User: Which surface of this flagellar protein does the nanobody cover?

Target: MIQLTRFNGAQFYLNATHIETVESTPDTVITLLTGKKHIVKETAEEVIARILRFYQHAFPAFTPPRMPEDDSIE

Starting nanobody: EVQLQASGGGLVQAGGSLRLSCAASGRTSSTLVLAWFRQAPGKEREFVTAIIWSGGRTSYTDSVKGRFTISRDNAKNTVYLEMNSLKPEDTAVYYCATSKTLSFRGLAGAENYDYWGQGTQVTVSS

Folding the sequences together gives this model.
Amino acid sequence: MIQLTRFNGAQFYLNATHIETVESTPDTVITLLTGKKHIVKETAEEVIARILRFYQHAFPAFTPPRMPEDDSIE
Amino acid sequence: EVQLQASGGGLVQAGGSLRLSCAASGRTSSTLVLAWFRQAPGKEREFVTAIIWSGGRTSYTDSVKGRFTISRDNAKNTVYLEMNSLKPEDTAVYYCATSKTLSFRGLAGAENYDYWGQGTQVTVSS
């Protein structure tokens, strides 16, 4: 899980393995494997760093995630 | 709005080394990932390597692991590809590409890159 901040300052958590893309616009947009989007206050660089840190601890050898379409997340 | 200038190609004998450069200009602050692709005559463009700007994490196609190294110089907005132990099958036009979107499942997909440099020819003779 990674902690993120909405525009209104409310904090929330995302499962890093559910994240498909991170895009840098004026805002940081996170798209989940489901297609759901979250806009957050953190920079894209910081979001990516949190995602990569999660993969390093859970999966010591870094590789790009290869998630099935059904998201066997549990 | 991002321009990429690839350079450093040339002719080299098998076992030799080359260093490619990809200099970025324009709005580089939104760049999240840079990749090298290559295209040999009569073949499809294929993924070689990528570097994720945040944290400097890298990915390599299997055929170049241990021989090629991607790195970056943040101060120069430049990414390098050090190619060692070159083989004739490494002969191709090498392209650098970048994106403002990082796709964790699609690093190797050329369709996921927004901006492309012109190619630089690498020729490895036996």

Advisor: It covers the target's Glu20–Ser24 strand and a helix bearing Ala44, Ile48, Ile51 and Leu52. CDR3 makes backbone hydrogen bonds along the strand, while all three CDRs touch the helix. Numbering is sequential along each chain, and mutations always refer to the nanobody. All structures and binding effects here are model predictions, untested by assay.

User: What does Ser103→Asn do?

Advisor: It is predicted to leave binding about the same. In CDR3, serine only grazes the target's Glu20 and Thr21, whereas the longer asparagine rests against Thr21. That brings no evident benefit, so the starting design remains the current lead.

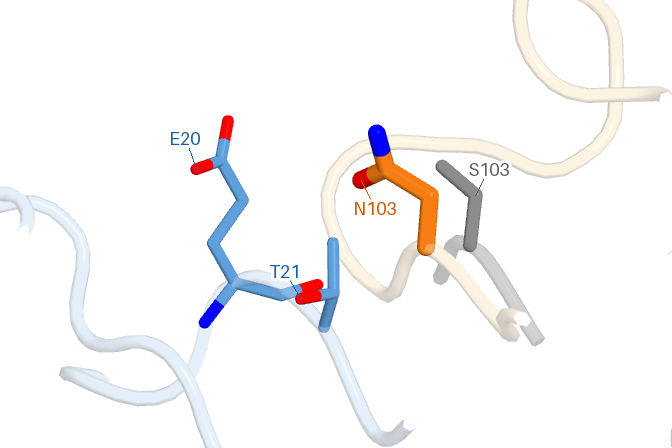
Ser103→Asn beside target Glu20 and Thr21, with the old side chain gray, the new one orange and target residues blue. Each close-up shows one of several predicted models, with close polar atoms joined by dashes; the text goes by what most predictions agree on, which may be fewer bonds.

User: And Ser30→Arg/Lys100→Arg?

Advisor: This pair is expected to enhance affinity and becomes the current lead. In CDR1, Arg30 reaches the target's Ser24 and Thr25, where serine only brushed Ser24. In CDR3, Arg100 keeps the backbone bond to target Ser24 but loses lysine's salt bridge to Glu23. The pose shifts, and neither mutation can be credited alone.

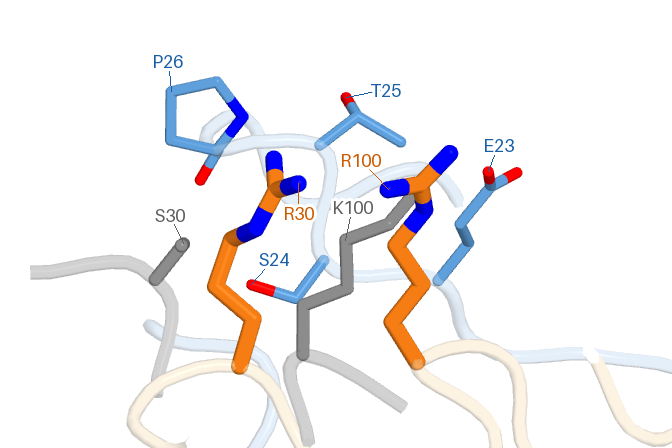
Ser30→Arg/Lys100→Arg near target Glu23, Ser24 and Thr25.

User: How does Thr58→Leu/Phe104→Trp fare?

Advisor: It is less likely to bind, by the model, and is dropped. Position 58 in CDR2 stays peripheral. Phe104 in CDR3 meets the target's Ile19, Val22 and Ile51; tryptophan trades Val22 for Ile48 and Leu52. The nanobody's Ile52 and Arg57 lose their packing against target Leu52, so the larger ring may be crowding them out.

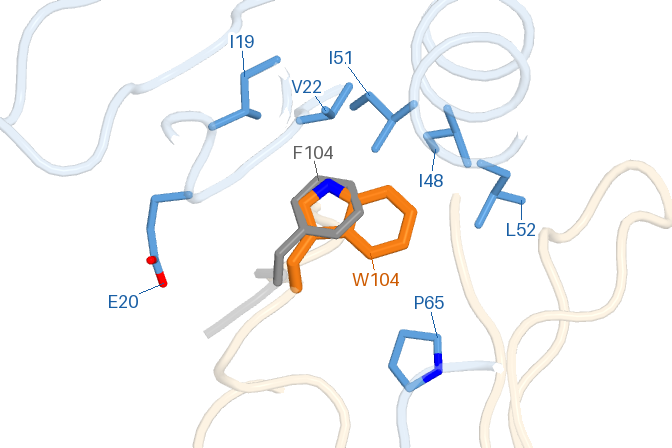
Phe104→Trp among target Ile19, Val22, Ile48, Ile51 and Leu52.

User: What about Ile52→Leu/Arg57→Ser?

Advisor: Expected affinity is essentially unchanged, and the current lead stays. In CDR2, leucine preserves isoleucine's hydrophobic contact with the target's Leu52. Ser57 hardly reaches that residue and lacks arginine's hydrogen bond to the target's Phe62 backbone. Nanobody Arg30 gains a bond to the target's Thr25 backbone, possibly compensating.

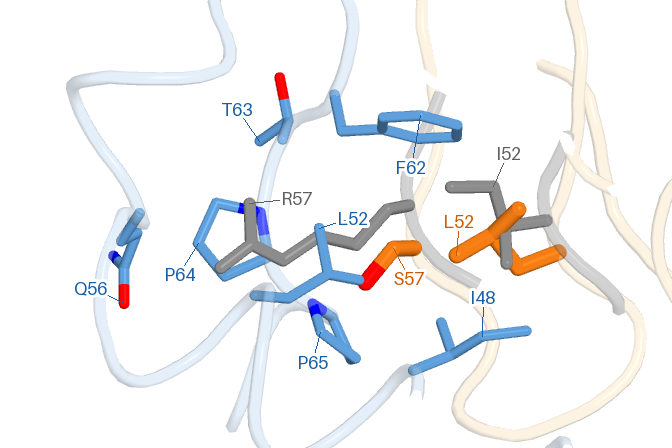
Ile52→Leu/Arg57→Ser near target Leu52 and Phe62.

User: Does Ser54→His change anything?

Advisor: Predicted binding holds steady, so it is not adopted. Both side chains at this CDR2 position lie against the target's Glu45. The pose adjusts, but the imidazole ring finds no new partner.

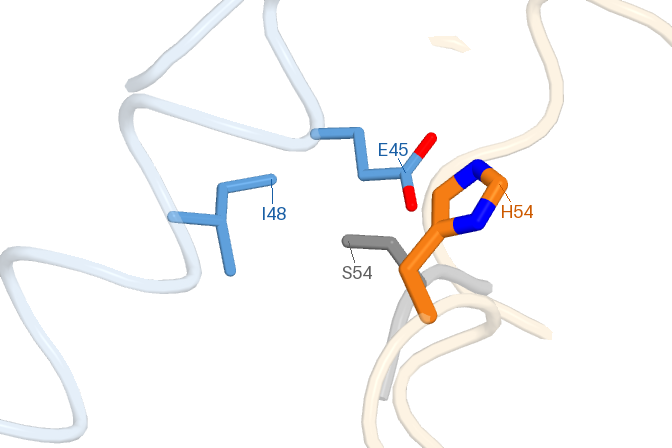
Ser54→His beside target Glu45 and Ile48.

User: What happens with Leu32→Ser/Ile52→Asp?

Advisor: The pair is predicted to diminish binding sharply and is discarded. In the current lead, Leu32 of CDR1 bridges the target's strand and helix, touching Glu23, Ser24, Ala44 and Ile48, while Ile52 meets target Leu52. The variant cannot be placed reliably, plausibly because polar groups replace two hydrophobic contacts.

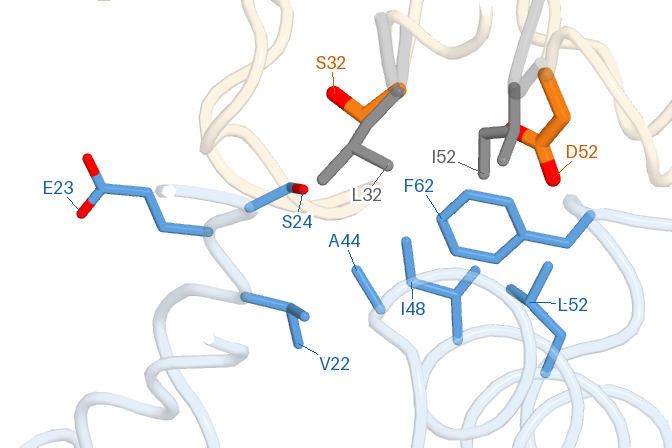
Leu32→Ser/Ile52→Asp laid onto the earlier pose, near target Ala44, Ile48 and Leu52.

User: And Phe104→Ile?

Advisor: It is expected to reduce affinity, so phenylalanine stays. The backbone bond to the target's Glu20 survives, but the contacts with Ile19, Val22 and Ile51 disappear. Hydrophobicity alone seems insufficient: the shorter, branched side chain apparently cannot fill the ring's space.

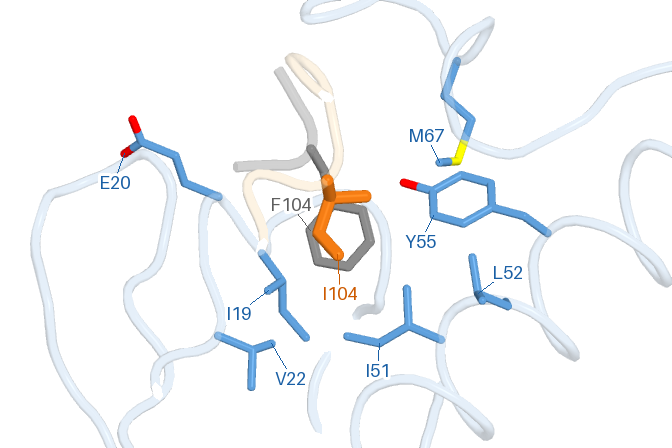
Phe104→Ile near target Ile19, Glu20, Val22 and Ile51.

User: How about Arg100→His/Phe104→Trp?

Advisor: By the model, this variant is less likely to bind, and it is set aside. His100 retains the backbone bond to the target's Ser24, while Trp104 exchanges target Val22 for Leu52. Tryptophan is common to this round and round 3, suggesting a poor fit, though it is isolated in neither.

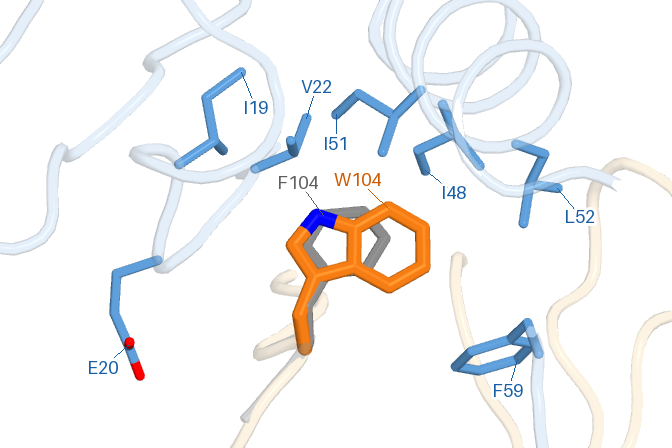
Phe104→Trp near target Ile19, Val22, Ile51 and Leu52.

User: What comes of Leu32→Asn/Leu102→Gln?

Advisor: Affinity is expected to be greatly reduced, and the current lead stands. Leu102 in CDR3 normally makes a backbone bond to the target's Val22 and, like Leu32, touches Ile48. No dependable pose emerges with the amides, which are probably costly to bury against that nonpolar surface.

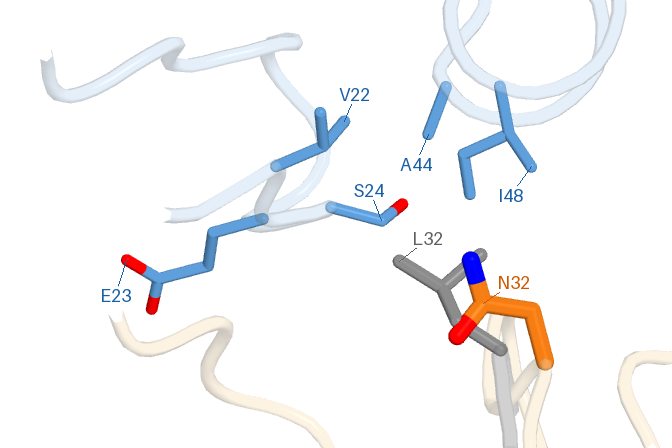
Leu32→Asn laid onto the earlier pose, near target Ser24, Ala44 and Ile48.

User: And Ile52→Val/Ser54→Asn/Leu102→Ala?

Advisor: These are predicted to diminish binding severely and are not kept. The original residues touch the target's Leu52, Glu45 and Ile48, respectively; the variant's placement is uncertain. Shortening two hydrophobic side chains may leave gaps, but the three effects cannot be separated.

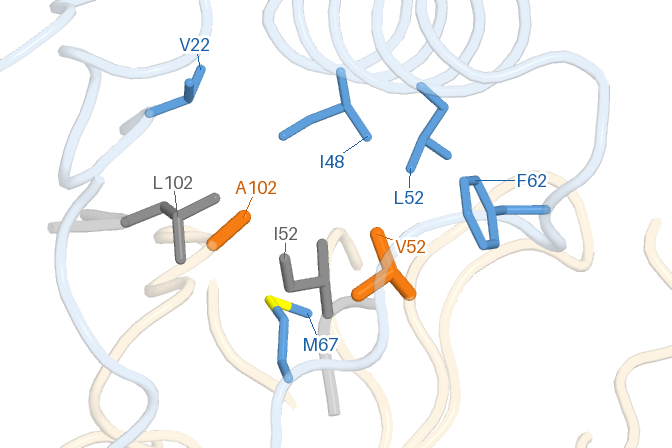
Ile52→Val and Leu102→Ala near target Val22, Ile48 and Leu52.

User: What does Arg105→Tyr do?

Advisor: It is predicted to boost binding and joins the current lead. Arginine at this CDR3 position only rests against the target's Leu33. Tyrosine keeps that contact and, in a shifted pose, hydrogen-bonds to the target's Thr17 backbone and to Tyr55. A ring tipped with a hydroxyl seems to suit this mixed polar and nonpolar patch.

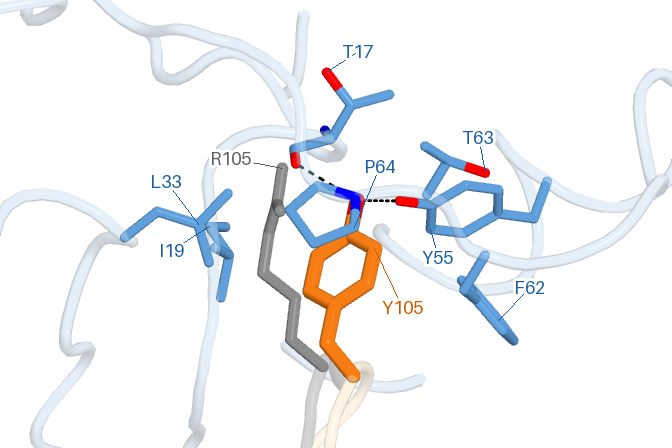
Arg105→Tyr among target Thr17, Leu33 and Tyr55.

User: What about Leu32→Thr?

Advisor: This single mutation is expected to reduce affinity drastically, so leucine stays. Threonine keeps only the target's Ile48, losing Glu23, Ser24 and Ala44. As the pose moves, nanobody Arg30 and Phe104 also lose contacts, suggesting that Leu32 helps seat the whole interface.

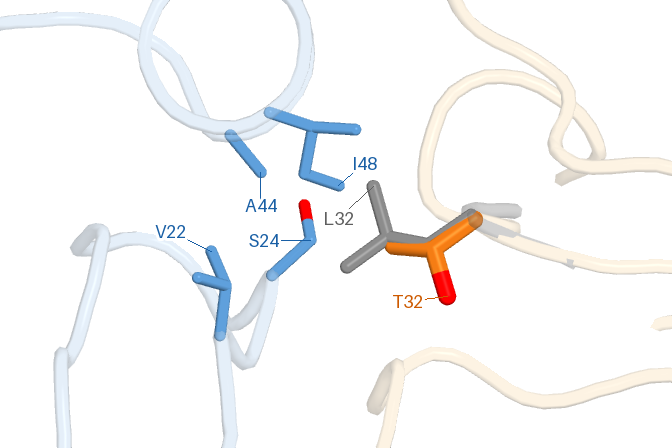
Leu32→Thr near target Ser24, Ala44 and Ile48, with the old binder laid onto the new pose.

User: And Ile52→Leu/Leu102→Phe?

Advisor: The pair is far less likely to bind, by the model, and is dropped. The nanobody's Leu52 now touches target Ile48 instead of target Leu52. Phe102 keeps leucine's partners, target Val22 and Ile48, so the contacts explain little. Since Ile52→Leu is tolerated in round 4, the bulkier Phe102 is the likelier cause.

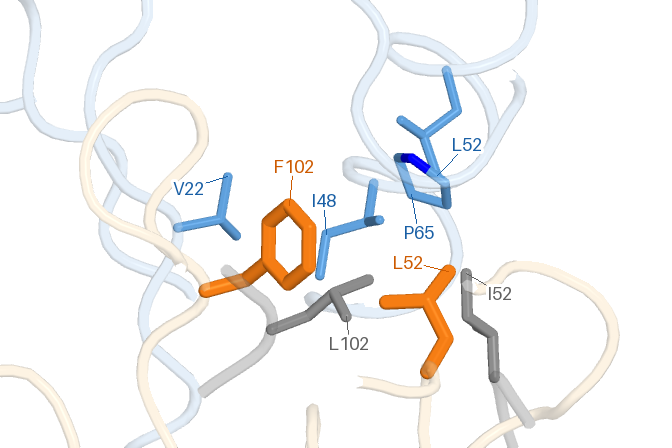
Ile52→Leu/Leu102→Phe near target Val22, Ile48 and Leu52.

User: How does Thr101→Leu/Leu102→Tyr/Ser103→Gly fare?

Advisor: A steep drop in binding is predicted, so none is retained. This CDR3 stretch follows the target's strand, with Thr101 against Thr21 and Glu23, and the variant finds no convincing pose. Tyrosine may be too large, and glycine may loosen the backbone pairing.

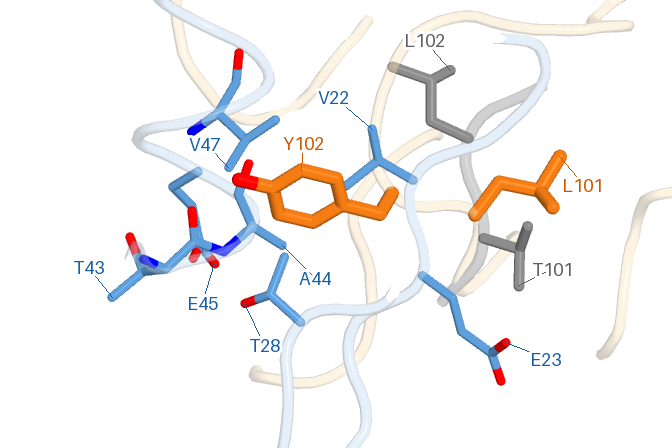
Thr101→Leu and Leu102→Tyr laid onto the earlier pose, near target Val22 and Glu23.

User: What about Ser54→Val/Arg57→Val/Ser103→Asn?

Advisor: Together they are expected to enhance affinity, and all enter the current lead. Val54 extends serine's contact with target Glu45 to Ile48 and Ala49. Val57 still touches target Leu52, without arginine's hydrogen bond, and Asn103 meets target Thr21. In the shifted pose, nanobody Phe104 trades target Val22 for Ile48. Asn103 alone is neutral in round 1, so hydrophobic coverage of the helix by the valines is the likelier explanation.

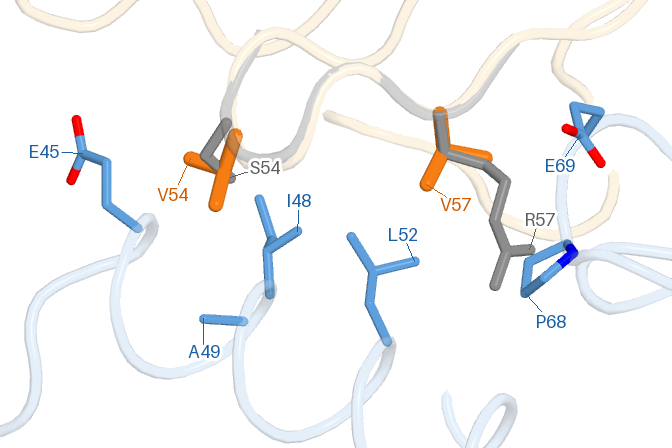
Ser54→Val and Arg57→Val near target Glu45, Ile48, Ala49 and Leu52, with the old binder laid onto the new pose.

User: And Ser59→Val/Leu102→Tyr/Phe104→Met?

Advisor: The model makes this variant much less likely to bind, and it is discarded. No trustworthy pose remains. Ser59 in CDR2 has no stable target contact, so suspicion falls on replacing Leu102 and Phe104, which together cover the target's Ile48 and Ile51.

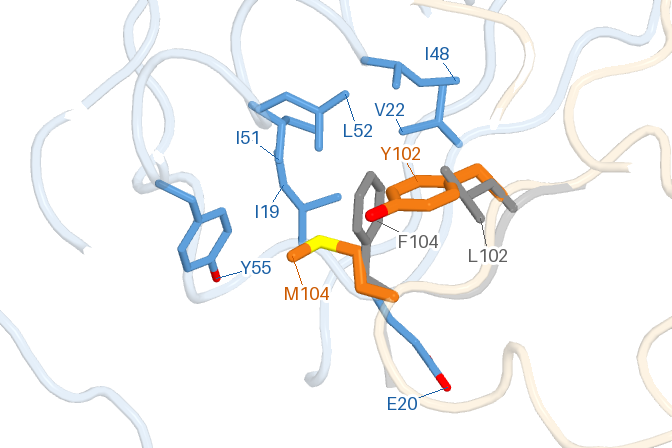
Leu102→Tyr and Phe104→Met near target Val22, Ile48 and Ile51.

User: What happens with Arg30→Ser/Thr58→Gly/Tyr105→Met?

Advisor: Binding is predicted to diminish greatly, leaving the current lead in place. Ser30 loses the target's Thr25 and only skims Ser24, while position 58 remains out of contact. Met105 keeps tyrosine's contacts with target Glu20 and Leu33 but loses the Thr17 hydrogen bond. Losses in both loops may add up.

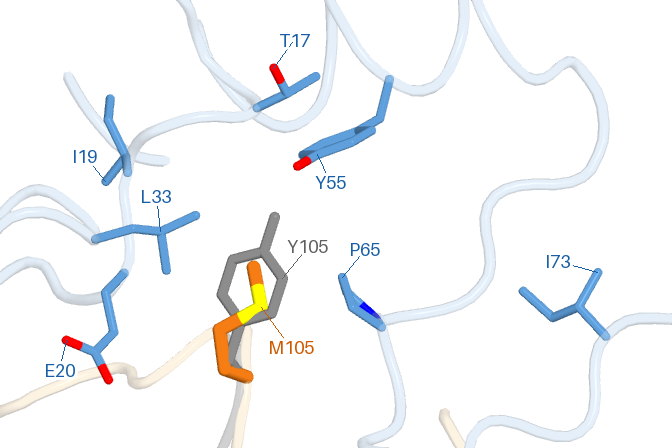
Tyr105→Met near target Thr17, Glu20 and Leu33.

User: How about Leu32→Phe/Arg100→Trp/Tyr105→Arg?

Advisor: The combination is expected to reduce affinity heavily and is not adopted. Phe32 exchanges the target's Ser24 for Glu45, and Trp100 loses the backbone bond to Ser24. Arg105 keeps the bond to target Thr17 but loses Glu20. The bulky rings may disrupt that end of the strand pairing, and round 11 already favors tyrosine at 105.

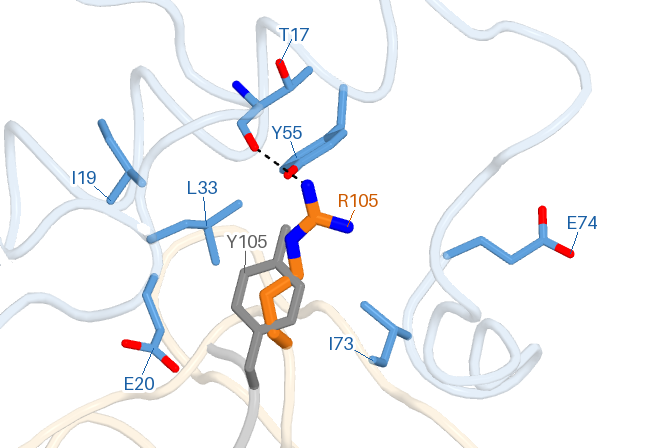
Tyr105→Arg near target Thr17, Glu20 and Leu33.

User: And Gly106→His/Leu107→Gly?

Advisor: This pair is predicted to diminish binding and is dropped. Neither original CDR3 residue touches the target consistently, and His106 only brushes its Glu20. With the pose shifted, nanobody Val54 loses target Ile48 while Val57 gains Phe62. Moving a glycine may alter the loop's shape, an indirect effect.

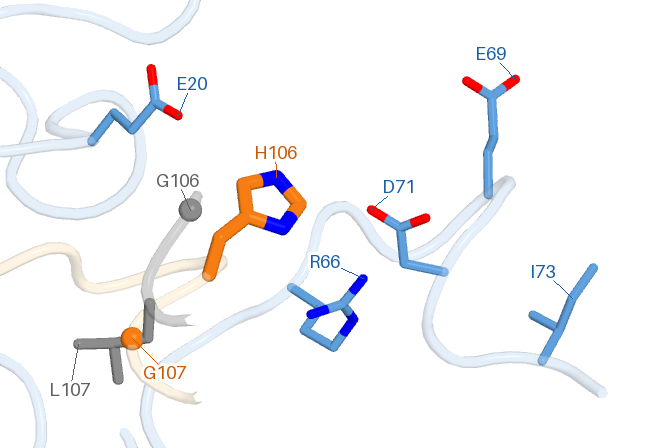
Gly106→His/Leu107→Gly near target Glu20.

User: Which design comes out best, and what does this target want?

Advisor: The design from round 15, carrying Ser30→Arg/Ser54→Val/Arg57→Val/Lys100→Arg/Ser103→Asn/Arg105→Tyr, is far more likely to bind than the start, by the model, and its predicted interface is confident.

Final nanobody: EVQLQASGGGLVQAGGSLRLSCAASGRTSRTLVLAWFRQAPGKEREFVTAIIWVGGVTSYTDSVKGRFTISRDNAKNTVYLEMNSLKPEDTAVYYCATSRTLNFYGLAGAENYDYWGQGTQVTVSS

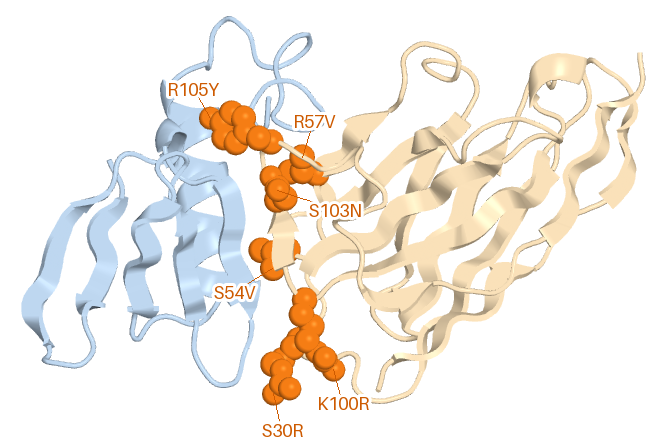
The final complex, with the target pale blue, the nanobody pale orange and side chains differing from the start as orange spheres.

The predictions favor backbone bonds from nanobody positions 100, 102 and 104 to the target's Ser24, Val22 and Glu20. Beside these, they favor closely fitted hydrophobic side chains: Leu32 and Leu102 against target Ile48, and Phe104 against Ile48 and Ile51. Tyrosine suits position 105, reaching target Thr17 and Leu33. Valines at 54 and 57 along the helix, and arginines at 30 and 100 near target Ser24, are favored as groups rather than individually.

The predictions argue against polar, smaller or bulkier replacements at 32 and 102, and against other hydrophobic shapes at 104, although only Leu32→Thr and Phe104→Ile are isolated. They also caution against changing Gly106 and Leu107 together, even though neither steadily touches the target.